This site posed a mixed chemical problem. An exposed strand offered backbone groups for hydrogen bonding, while the helix beside it placed greasy side chains among charged ones. A binder had to cover the nonpolar surface without stranding the polar groups. The target was a GNAT acetyltransferase from Bacillaceae, and the binder was a nanobody. All structures and binding effects described here were computed, and none was measured.

Target sequence: MLKKEGKEIQAYAYFEVNPDIAEASLEYIGVAKAWRNSGLGTKMLKEAVTEMFSFPTIKEIKLVVQYSNGPANHIYFKTGFKQQDRLISYVLKR

Starting nanobody: EVQLVESGGGLVQPGGSLRLSCAASGFTFSNDFMAWFRQAPGKEREGVSGIDPGGGSTYYADSVKGRFTISSDNAKNTVYLQMNSLRPEDTAVYYCARGSWITISGHLLLTYDYWGKGTLVTVSS

Predicted starting complex, target first:
């Protein structure tokens, strides 16, 4: 018999949707320590993008990071984000 | 009812190999993320390897990269973990788990909510 245990969160993202301006904003993304550098972060970002664009009014996704956050920026570029400013925001349009 | 049944554990010498299997029933693989976890005595359960059954993408913890290989046979609803170059620190109960994407009010989570009973792997002289 399979015993269901409590949920174990291994990856997490938080986003907000603002349909009035056709934008979604990715506020946080992270993976459990064991999964860092595994590719799961990139998968998590792709799933978050899919979920945000499932709202039909949303035309672009923004996130804001410090320019010096190099490893996280790499993930953003691999998923199609373009730098809008060096230090302020990234945007993915559909 | 969802069931995950692990097999293939056992006693092996350092440097040896084992192949674990996880037979799934009660669901057909979809976009769910399947993974292997392990728990050694006195330690917290940790992720080992994961796979997207529909997409074929694979994921490995740093501690097992190059030694372990995850694969799936979607026709048999089975996930495998080939473990090579085993070390004493790989001794643990290995669990197969099914993960799901959950979205609640802008929170997107990858959680593992169905677990097998585990199979013991002991690496010792």
């Amino acid at each position: 018999m399979l015993k269901k245990e409590g949920k174990e969160i291994q990856a997490y993202a938080y986003f907000e949707v603002n349909p009035d301006i056709a934008e979604a904003s990715l506020e946080y993304i992270g993976v459990a320590k064991a999964w860092r550098n595994s590719g799961l972060g990139t998968k998590m970002l792709k799933e978050a993008v899919t979920e945000m664009f499932s709202f039909p009014t949303i035309k672009e996704i923004k996130l804001v990071v410090q320019y010096s956050n190099g490893p996280a920026n790499h993930i953003y570029f691999k998923t199609g984000f373009k730098q809008q400013d060096r230090l302020i925001s990234y945007v993915l349009k559909r | 009812e969802v069931q995950l049944v692990e097999s293939g554990g056992g006693l092996v010498q350092p440097g040896g190999s084992l192949r674990l299997s996880c037979a799934a029933s009660g669901f057909t693989f979809s976009n769910d993320f399947m993974a292997w976890f392990r728990q050694a005595p006195g330690k917290e359960r940790e992720g080992v390897s994961g796979i997207d059954p529909g997409g074929g993408s694979t994921y490995y913890a740093d501690s097992v990269k190059g030694r372990f290989t995850i694969s799936s046979d979607n026709a048999k609803n089975t996930v495998y973990l080939q473990m090579n170059s085993l070390r004493p620190e790989d001794t643990a109960v290995y669990y197969c788990a099914r993960g799901s994407w959950i979205t609640i009010s802008g929170h997107l989570l990858l959680t593992y909510d169905y677990w097998g009973k585990g199979t013991l792997v002991t690496v010792s002289s």

Residues are numbered sequentially along each chain, not by an antibody scheme. In the starting model, the binder's CDR3 loop ran alongside the target strand from Glu8 to Phe15, while CDR1 and CDR2 met the helix carrying Leu40 and Lys43. Each mutant was compared with the reference, the best design up to that point.

## Mutant 1: position 108

Swapping leucine 108 to phenylalanine in CDR3 was predicted to weaken binding. The leucine had made a backbone hydrogen bond with the target's Ala13 and packed against its Met44, Glu47 and Ala48. The mutant had no reliable docked structure, and a rigid ring may have fitted poorly between strand and helix.

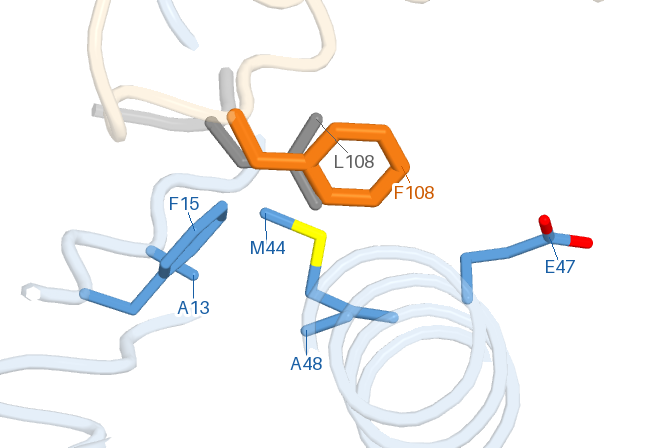
Leucine 108 to phenylalanine near Ala13, Met44, Glu47 and Ala48, with the old side chain gray, the new one orange and target residues blue. In every panel, a dashed line is a polar contact in that particular model; the discussion ignores those that don't recur across predictions.

## Mutant 2: position 110

Changing leucine 110 to valine, also in CDR3, was predicted to weaken binding. Leu110 had paired its backbone with the target's Gln10 and Ala11 and rested on Ala11 and Leu40. The mutant's placement was uncertain. Valine is nonpolar too, but perhaps lacked the shape to fill that space.

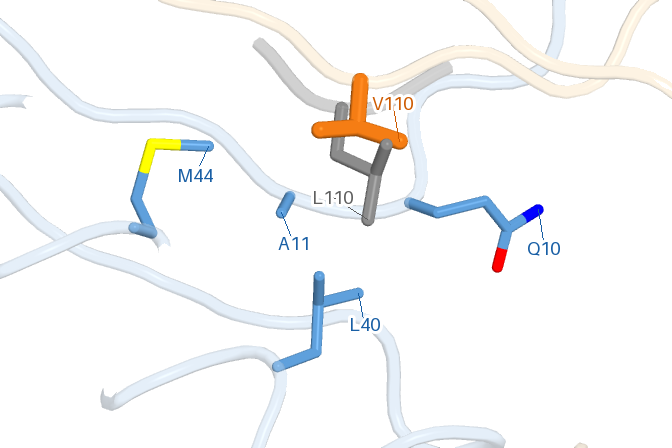
Leucine 110 to valine, with the target's Gln10, Ala11, Leu40 and Met44.

## Mutant 3: position 33

In CDR1, phenylalanine 33 to tyrosine left predicted binding about the same. Phenylalanine had lain against the target's Leu40, whereas tyrosine only grazed Lys43. The added hydroxyl brought no evident benefit, and the reference stayed.

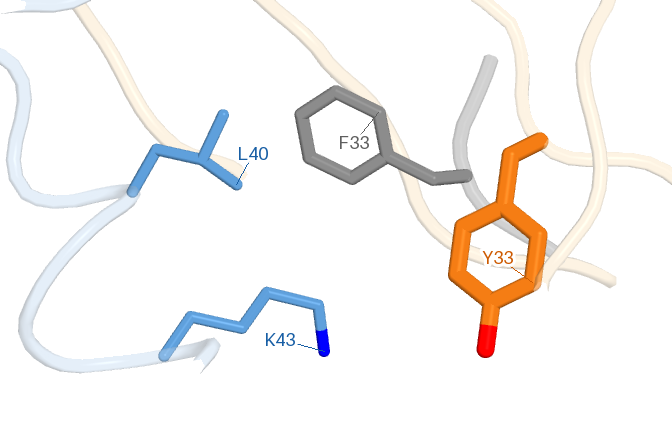
Phenylalanine 33 to tyrosine, with the target's Leu40 and Lys43.

## Mutant 4: position 106

Weaker binding was predicted for glycine 106 to serine. This CDR3 glycine had formed a backbone hydrogen bond with the target's Phe15, and the mutant could not be placed with confidence. Glycine can adopt backbone angles that strain other residues, which the loop may have needed here.

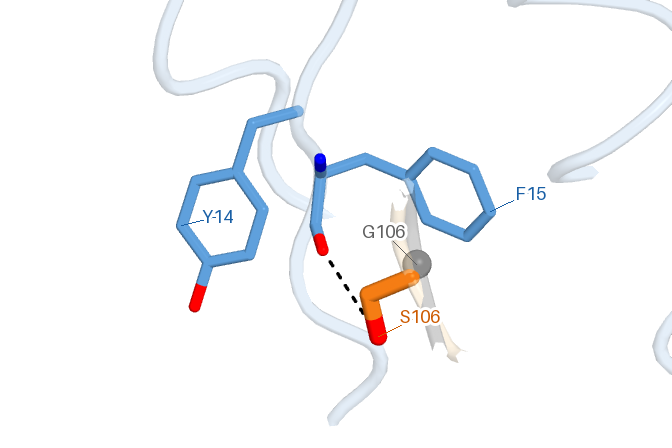
Glycine 106 to serine, with the target's Tyr14 and Phe15.

## Mutant 5: position 101

The CDR3 swap of tryptophan 101 to phenylalanine made little difference to predicted binding. Both rings lay against the target's Lys43, Met44 and Glu47, suggesting that the smaller one sufficed. The binder's Thr103 gained a hydrogen bond to the target's Glu51, but the reference was unchanged.

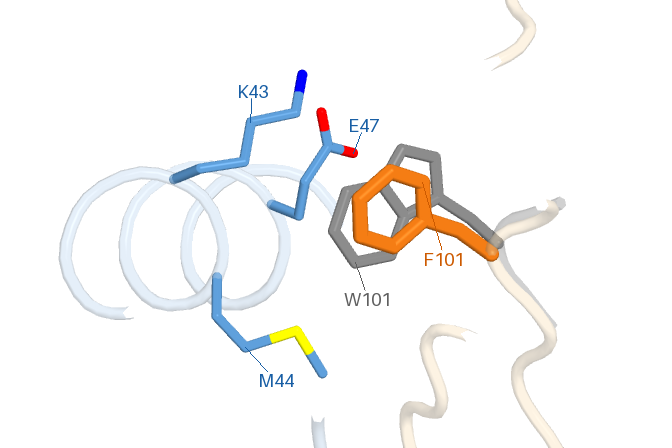
Tryptophan 101 to phenylalanine, with the target's Lys43, Met44 and Glu47.

## Mutant 6: position 106

Glycine 106 to isoleucine was predicted to weaken binding greatly. No dependable model remained to show the backbone bond to the target's Phe15. Since branched isoleucine cost more than serine, limited room or a need for backbone freedom seemed likely.

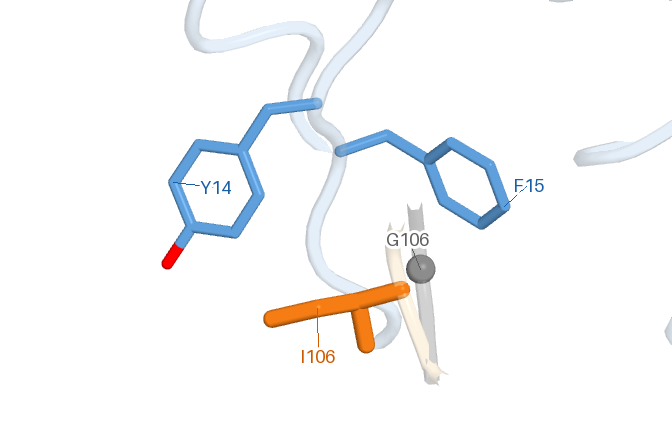
Glycine 106 to isoleucine, with the target's Tyr14 and Phe15.

## Mutant 7: positions 52 and 107

Together, aspartate 52 to tyrosine in CDR2 and histidine 107 to valine in CDR3 were predicted to weaken binding sharply. Asp52 had formed a salt bridge with the target's Lys43, while His107 had hydrogen-bonded to its Tyr12 and packed against Tyr12 and Tyr14. Tyrosine lacks the charge, and valine lacks the polar ring. The docking was unreliable, and neither swap could be blamed alone.

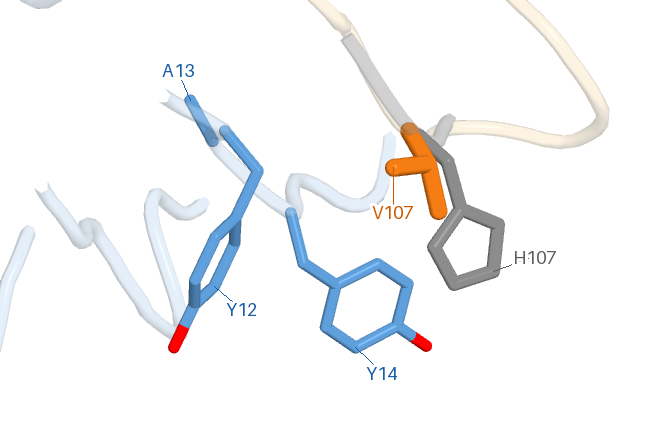
Histidine 107 to valine, with the target's Tyr12, Ala13 and Tyr14.

## Mutant 8: positions 101 and 111

Combining tryptophan 101 to phenylalanine with threonine 111 to leucine, both in CDR3, was predicted to strengthen binding. Phe101 kept the same helix contacts. Threonine had touched only the target's Ile9, but leucine covered Lys7, Glu8 and Ile9, and the binder's Phe33 also reached the target's Lys43.

Because the swap at 101 had been neutral alone, leucine probably supplied the gain. Even charged residues have hydrocarbon stems on which a nonpolar side chain can rest. Both swaps entered the reference.

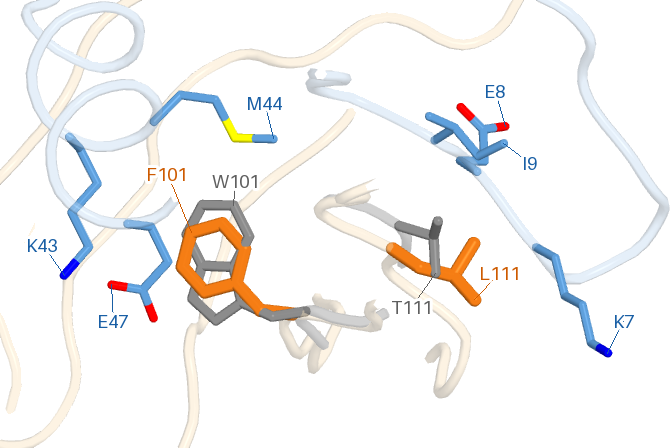
Tryptophan 101 to phenylalanine and threonine 111 to leucine, with the target's Lys7, Glu8, Ile9, Lys43, Met44 and Glu47.

## Mutant 9: position 111

Leucine 111 to glutamate was predicted to weaken binding. Glutamate kept contact with the target's Lys7 and formed a salt bridge with it, but gave up Glu8 and Ile9. The binder's His107 also lost its hydrogen bond and packing with the target's Tyr12. One ion pair, competing with water, apparently could not repay those losses.

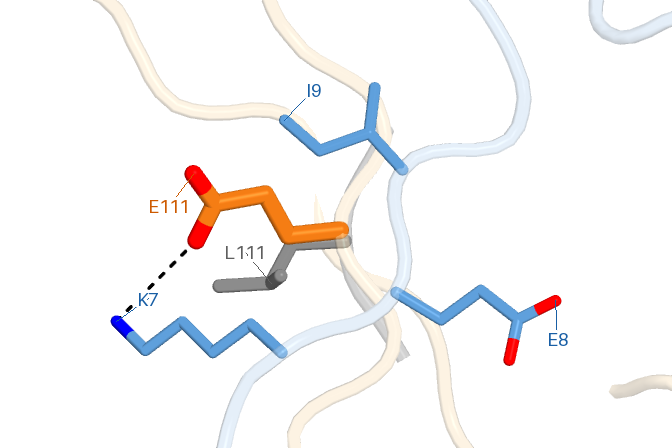
Leucine 111 to glutamate, with the target's Lys7, Glu8 and Ile9.

## Mutant 10: position 57

Stronger binding was predicted for serine 57 to aspartate in CDR2. Neither side chain touched the target consistently, so local contacts did not explain the gain. Elsewhere, the binder's Val2 and Lys117 met the target's Leu2 and Met1, respectively. Asp57 was carried forward.

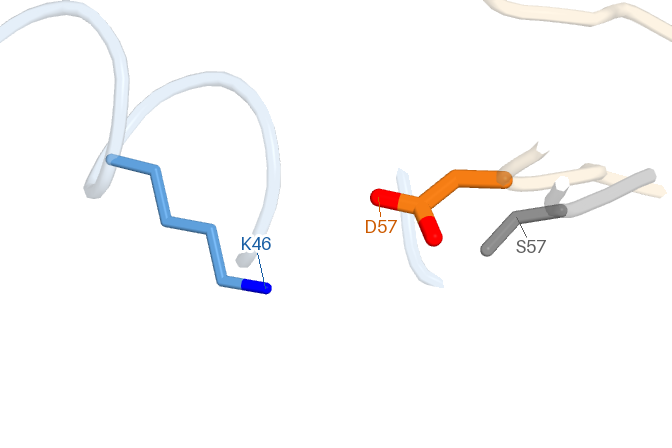
Serine 57 to aspartate, with the target's Lys46.

## Mutant 11: positions 107 and 110

Pairing histidine 107 to isoleucine with leucine 110 to arginine was predicted to weaken binding severely. No convincing complex emerged. Isoleucine could not replace histidine's hydrogen bond to the target's Tyr12, and arginine brought a charge where leucine had met the target's Ala11 and Leu40. Either or both could have been responsible.

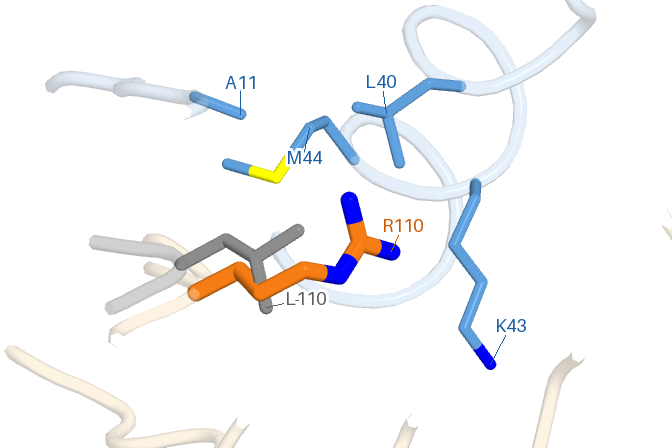
Leucine 110 to arginine, laid onto the earlier design's pose, with the target's Ala11, Leu40, Lys43 and Met44.

## Mutant 12: position 109

Trimming leucine 109 to alanine in CDR3 left predicted binding essentially unchanged. Leucine had touched the target's Ile9 and Tyr12, and alanine retained only Ile9. The binder's Leu108 gained contact with the target's Glu51, while framework Arg45 lost a salt bridge to the target's Glu5. Bulk at 109 seemed dispensable, though the reference kept leucine.

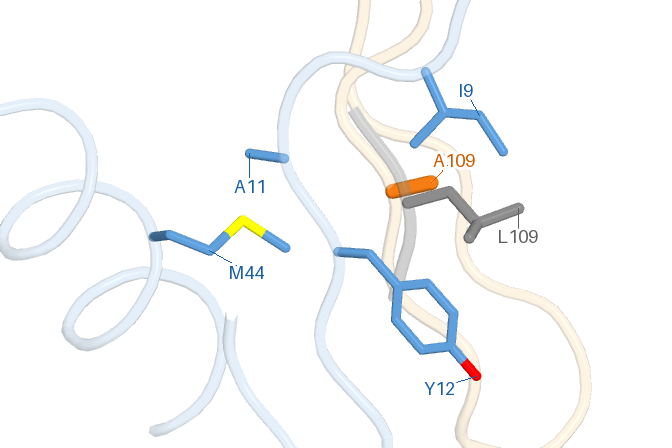
Leucine 109 to alanine, with the target's Ile9, Ala11, Tyr12 and Met44.

## Mutant 13: position 54

In CDR2, glycine 54 to arginine was predicted to weaken binding. Glycine had made no lasting target contact. Arginine formed a salt bridge with the target's Glu47 but came close to its Lys43, and repulsion may have outweighed attraction. The binder's Val2 and Arg45 also lost their contacts with the target's Leu2 and Glu5.

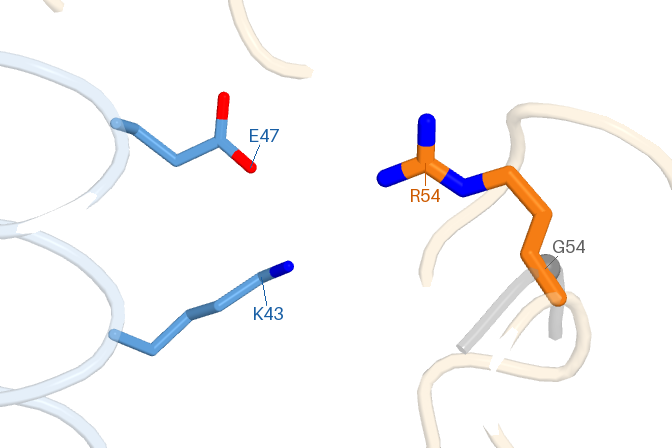
Glycine 54 to arginine, with the target's Lys43 and Glu47.

## Mutant 14: position 55

Much weaker binding was predicted for glycine 55 to aspartate. This CDR2 glycine had no consistent target contact, and the mutant had no trustworthy placement, so contacts offered no explanation. The loop's shape may have depended on glycine.

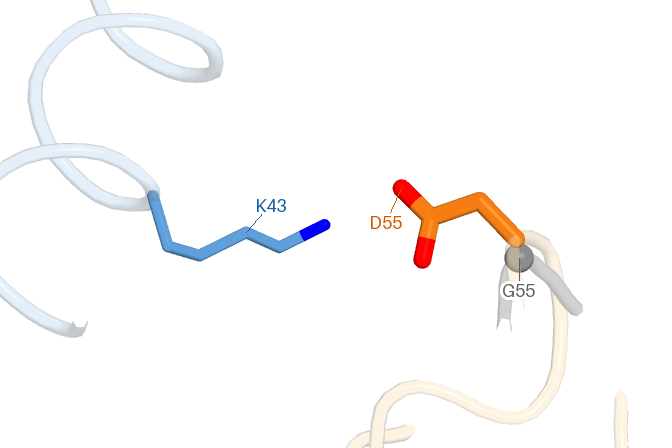
Glycine 55 to aspartate, laid onto the earlier design's pose, with the target's Lys43.

## Mutant 15: position 112

Tyrosine 112 to phenylalanine in CDR3 was predicted to strengthen binding. Both residues made a backbone hydrogen bond with the target's Glu8 and packed against its Gln10. The binder's Leu108 added packing with the target's Ala13, while contacts with the target's Met1, Leu2 and Glu5 disappeared. These shifts did not clearly explain the gain, although shedding an unpaired hydroxyl may have made the ring easier to bury. Phe112 joined the reference.

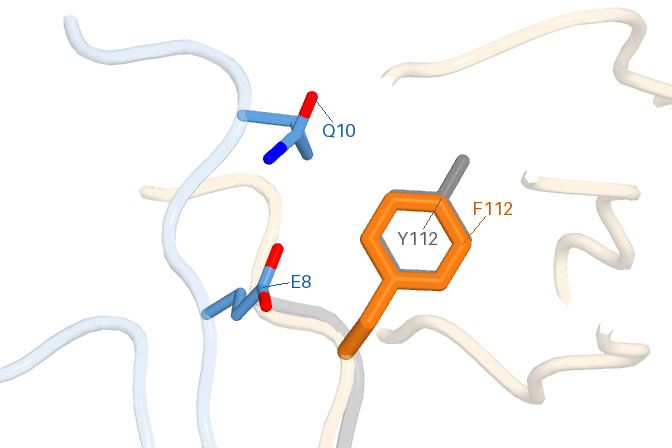
Tyrosine 112 to phenylalanine, with the target's Glu8 and Gln10.

## Mutant 16: positions 110 and 111

The double swap of leucine 110 to tyrosine and leucine 111 to valine was predicted to weaken binding greatly. The mutant could not be docked reliably. Tyrosine may have crowded the target's Ala11 and Leu40, and valine may have covered less of its Lys7, Glu8 and Ile9, but their effects could not be separated.

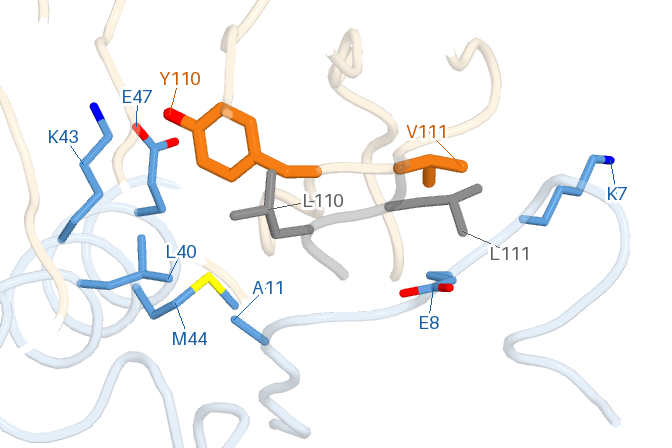
Leucine 110 to tyrosine and leucine 111 to valine, laid onto the earlier design's pose, with target residues including Lys7, Glu8, Ala11 and Leu40.

## Mutant 17: position 54

Repeated in the reference containing Phe112, glycine 54 to arginine was predicted to weaken binding sharply. The glycine again had no stable contact to lose, and this time the mutant's placement was uncertain. Repulsion from the target's Lys43 or lost loop flexibility remained plausible, but neither explained the larger penalty.

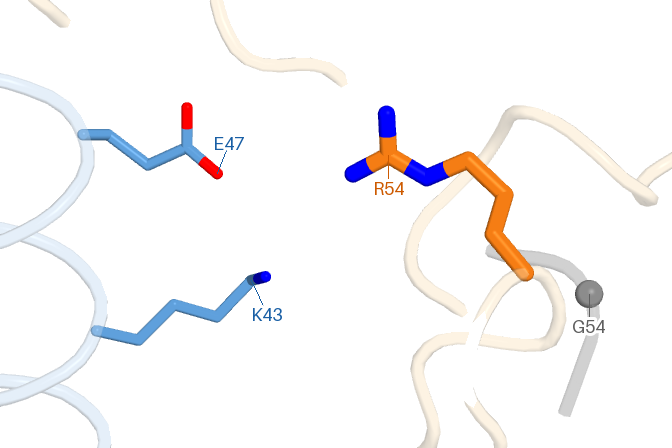
Glycine 54 to arginine, with the target's Lys43 and Glu47.

## Mutant 18: position 33

In the same reference, phenylalanine 33 to tyrosine was predicted to weaken binding greatly. The ring traded contact with the target's Leu40 for packing against Lys43. A similar shift had been harmless in mutant 3, so contacts alone did not explain the loss. The swap's effect apparently depended on the rest of the binder.

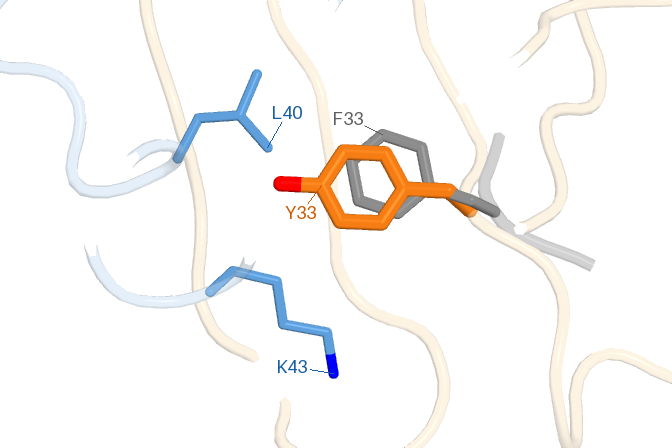
Phenylalanine 33 to tyrosine, with the target's Leu40 and Lys43.

## What the predictions favored

The best design was mutant 15, which was predicted to bind far more strongly than the start and had a confidently modelled interface. It carried serine 57 to aspartate, tryptophan 101 to phenylalanine, threonine 111 to leucine and tyrosine 112 to phenylalanine.

Final nanobody: EVQLVESGGGLVQPGGSLRLSCAASGFTFSNDFMAWFRQAPGKEREGVSGIDPGGGDTYYADSVKGRFTISSDNAKNTVYLQMNSLRPEDTAVYYCARGSFITISGHLLLLFDYWGKGTLVTVSS

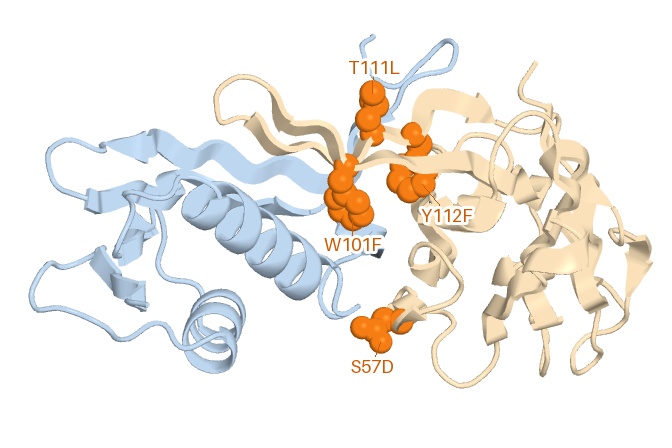
The final complex, with the target pale blue, the binder pale orange and side chains that differ from the start as orange spheres.

The predictions favored a CDR3 whose backbone paired with the target strand through Gly106, Leu108, Leu110 and Phe112. Leucine suited 108 and 110, facing the helix, and 111, covering the target's Lys7 to Ile9. Phenylalanine suited 33 and 112, either tested ring served at 101, and 109 tolerated alanine. Aspartate was preferred at 57 for unclear reasons. The binder's Asp52 and His107 kept polar contacts with the target's Lys43 and Tyr12, though neither was tested alone.

The predictions argued against replacing the binder's glycines at 54, 55 and 106, resizing its leucines at 108 and 110, or adding hydroxyls to the rings at 33 and 112. They also disfavored new salt bridges that sacrificed nonpolar packing or brought like charges together.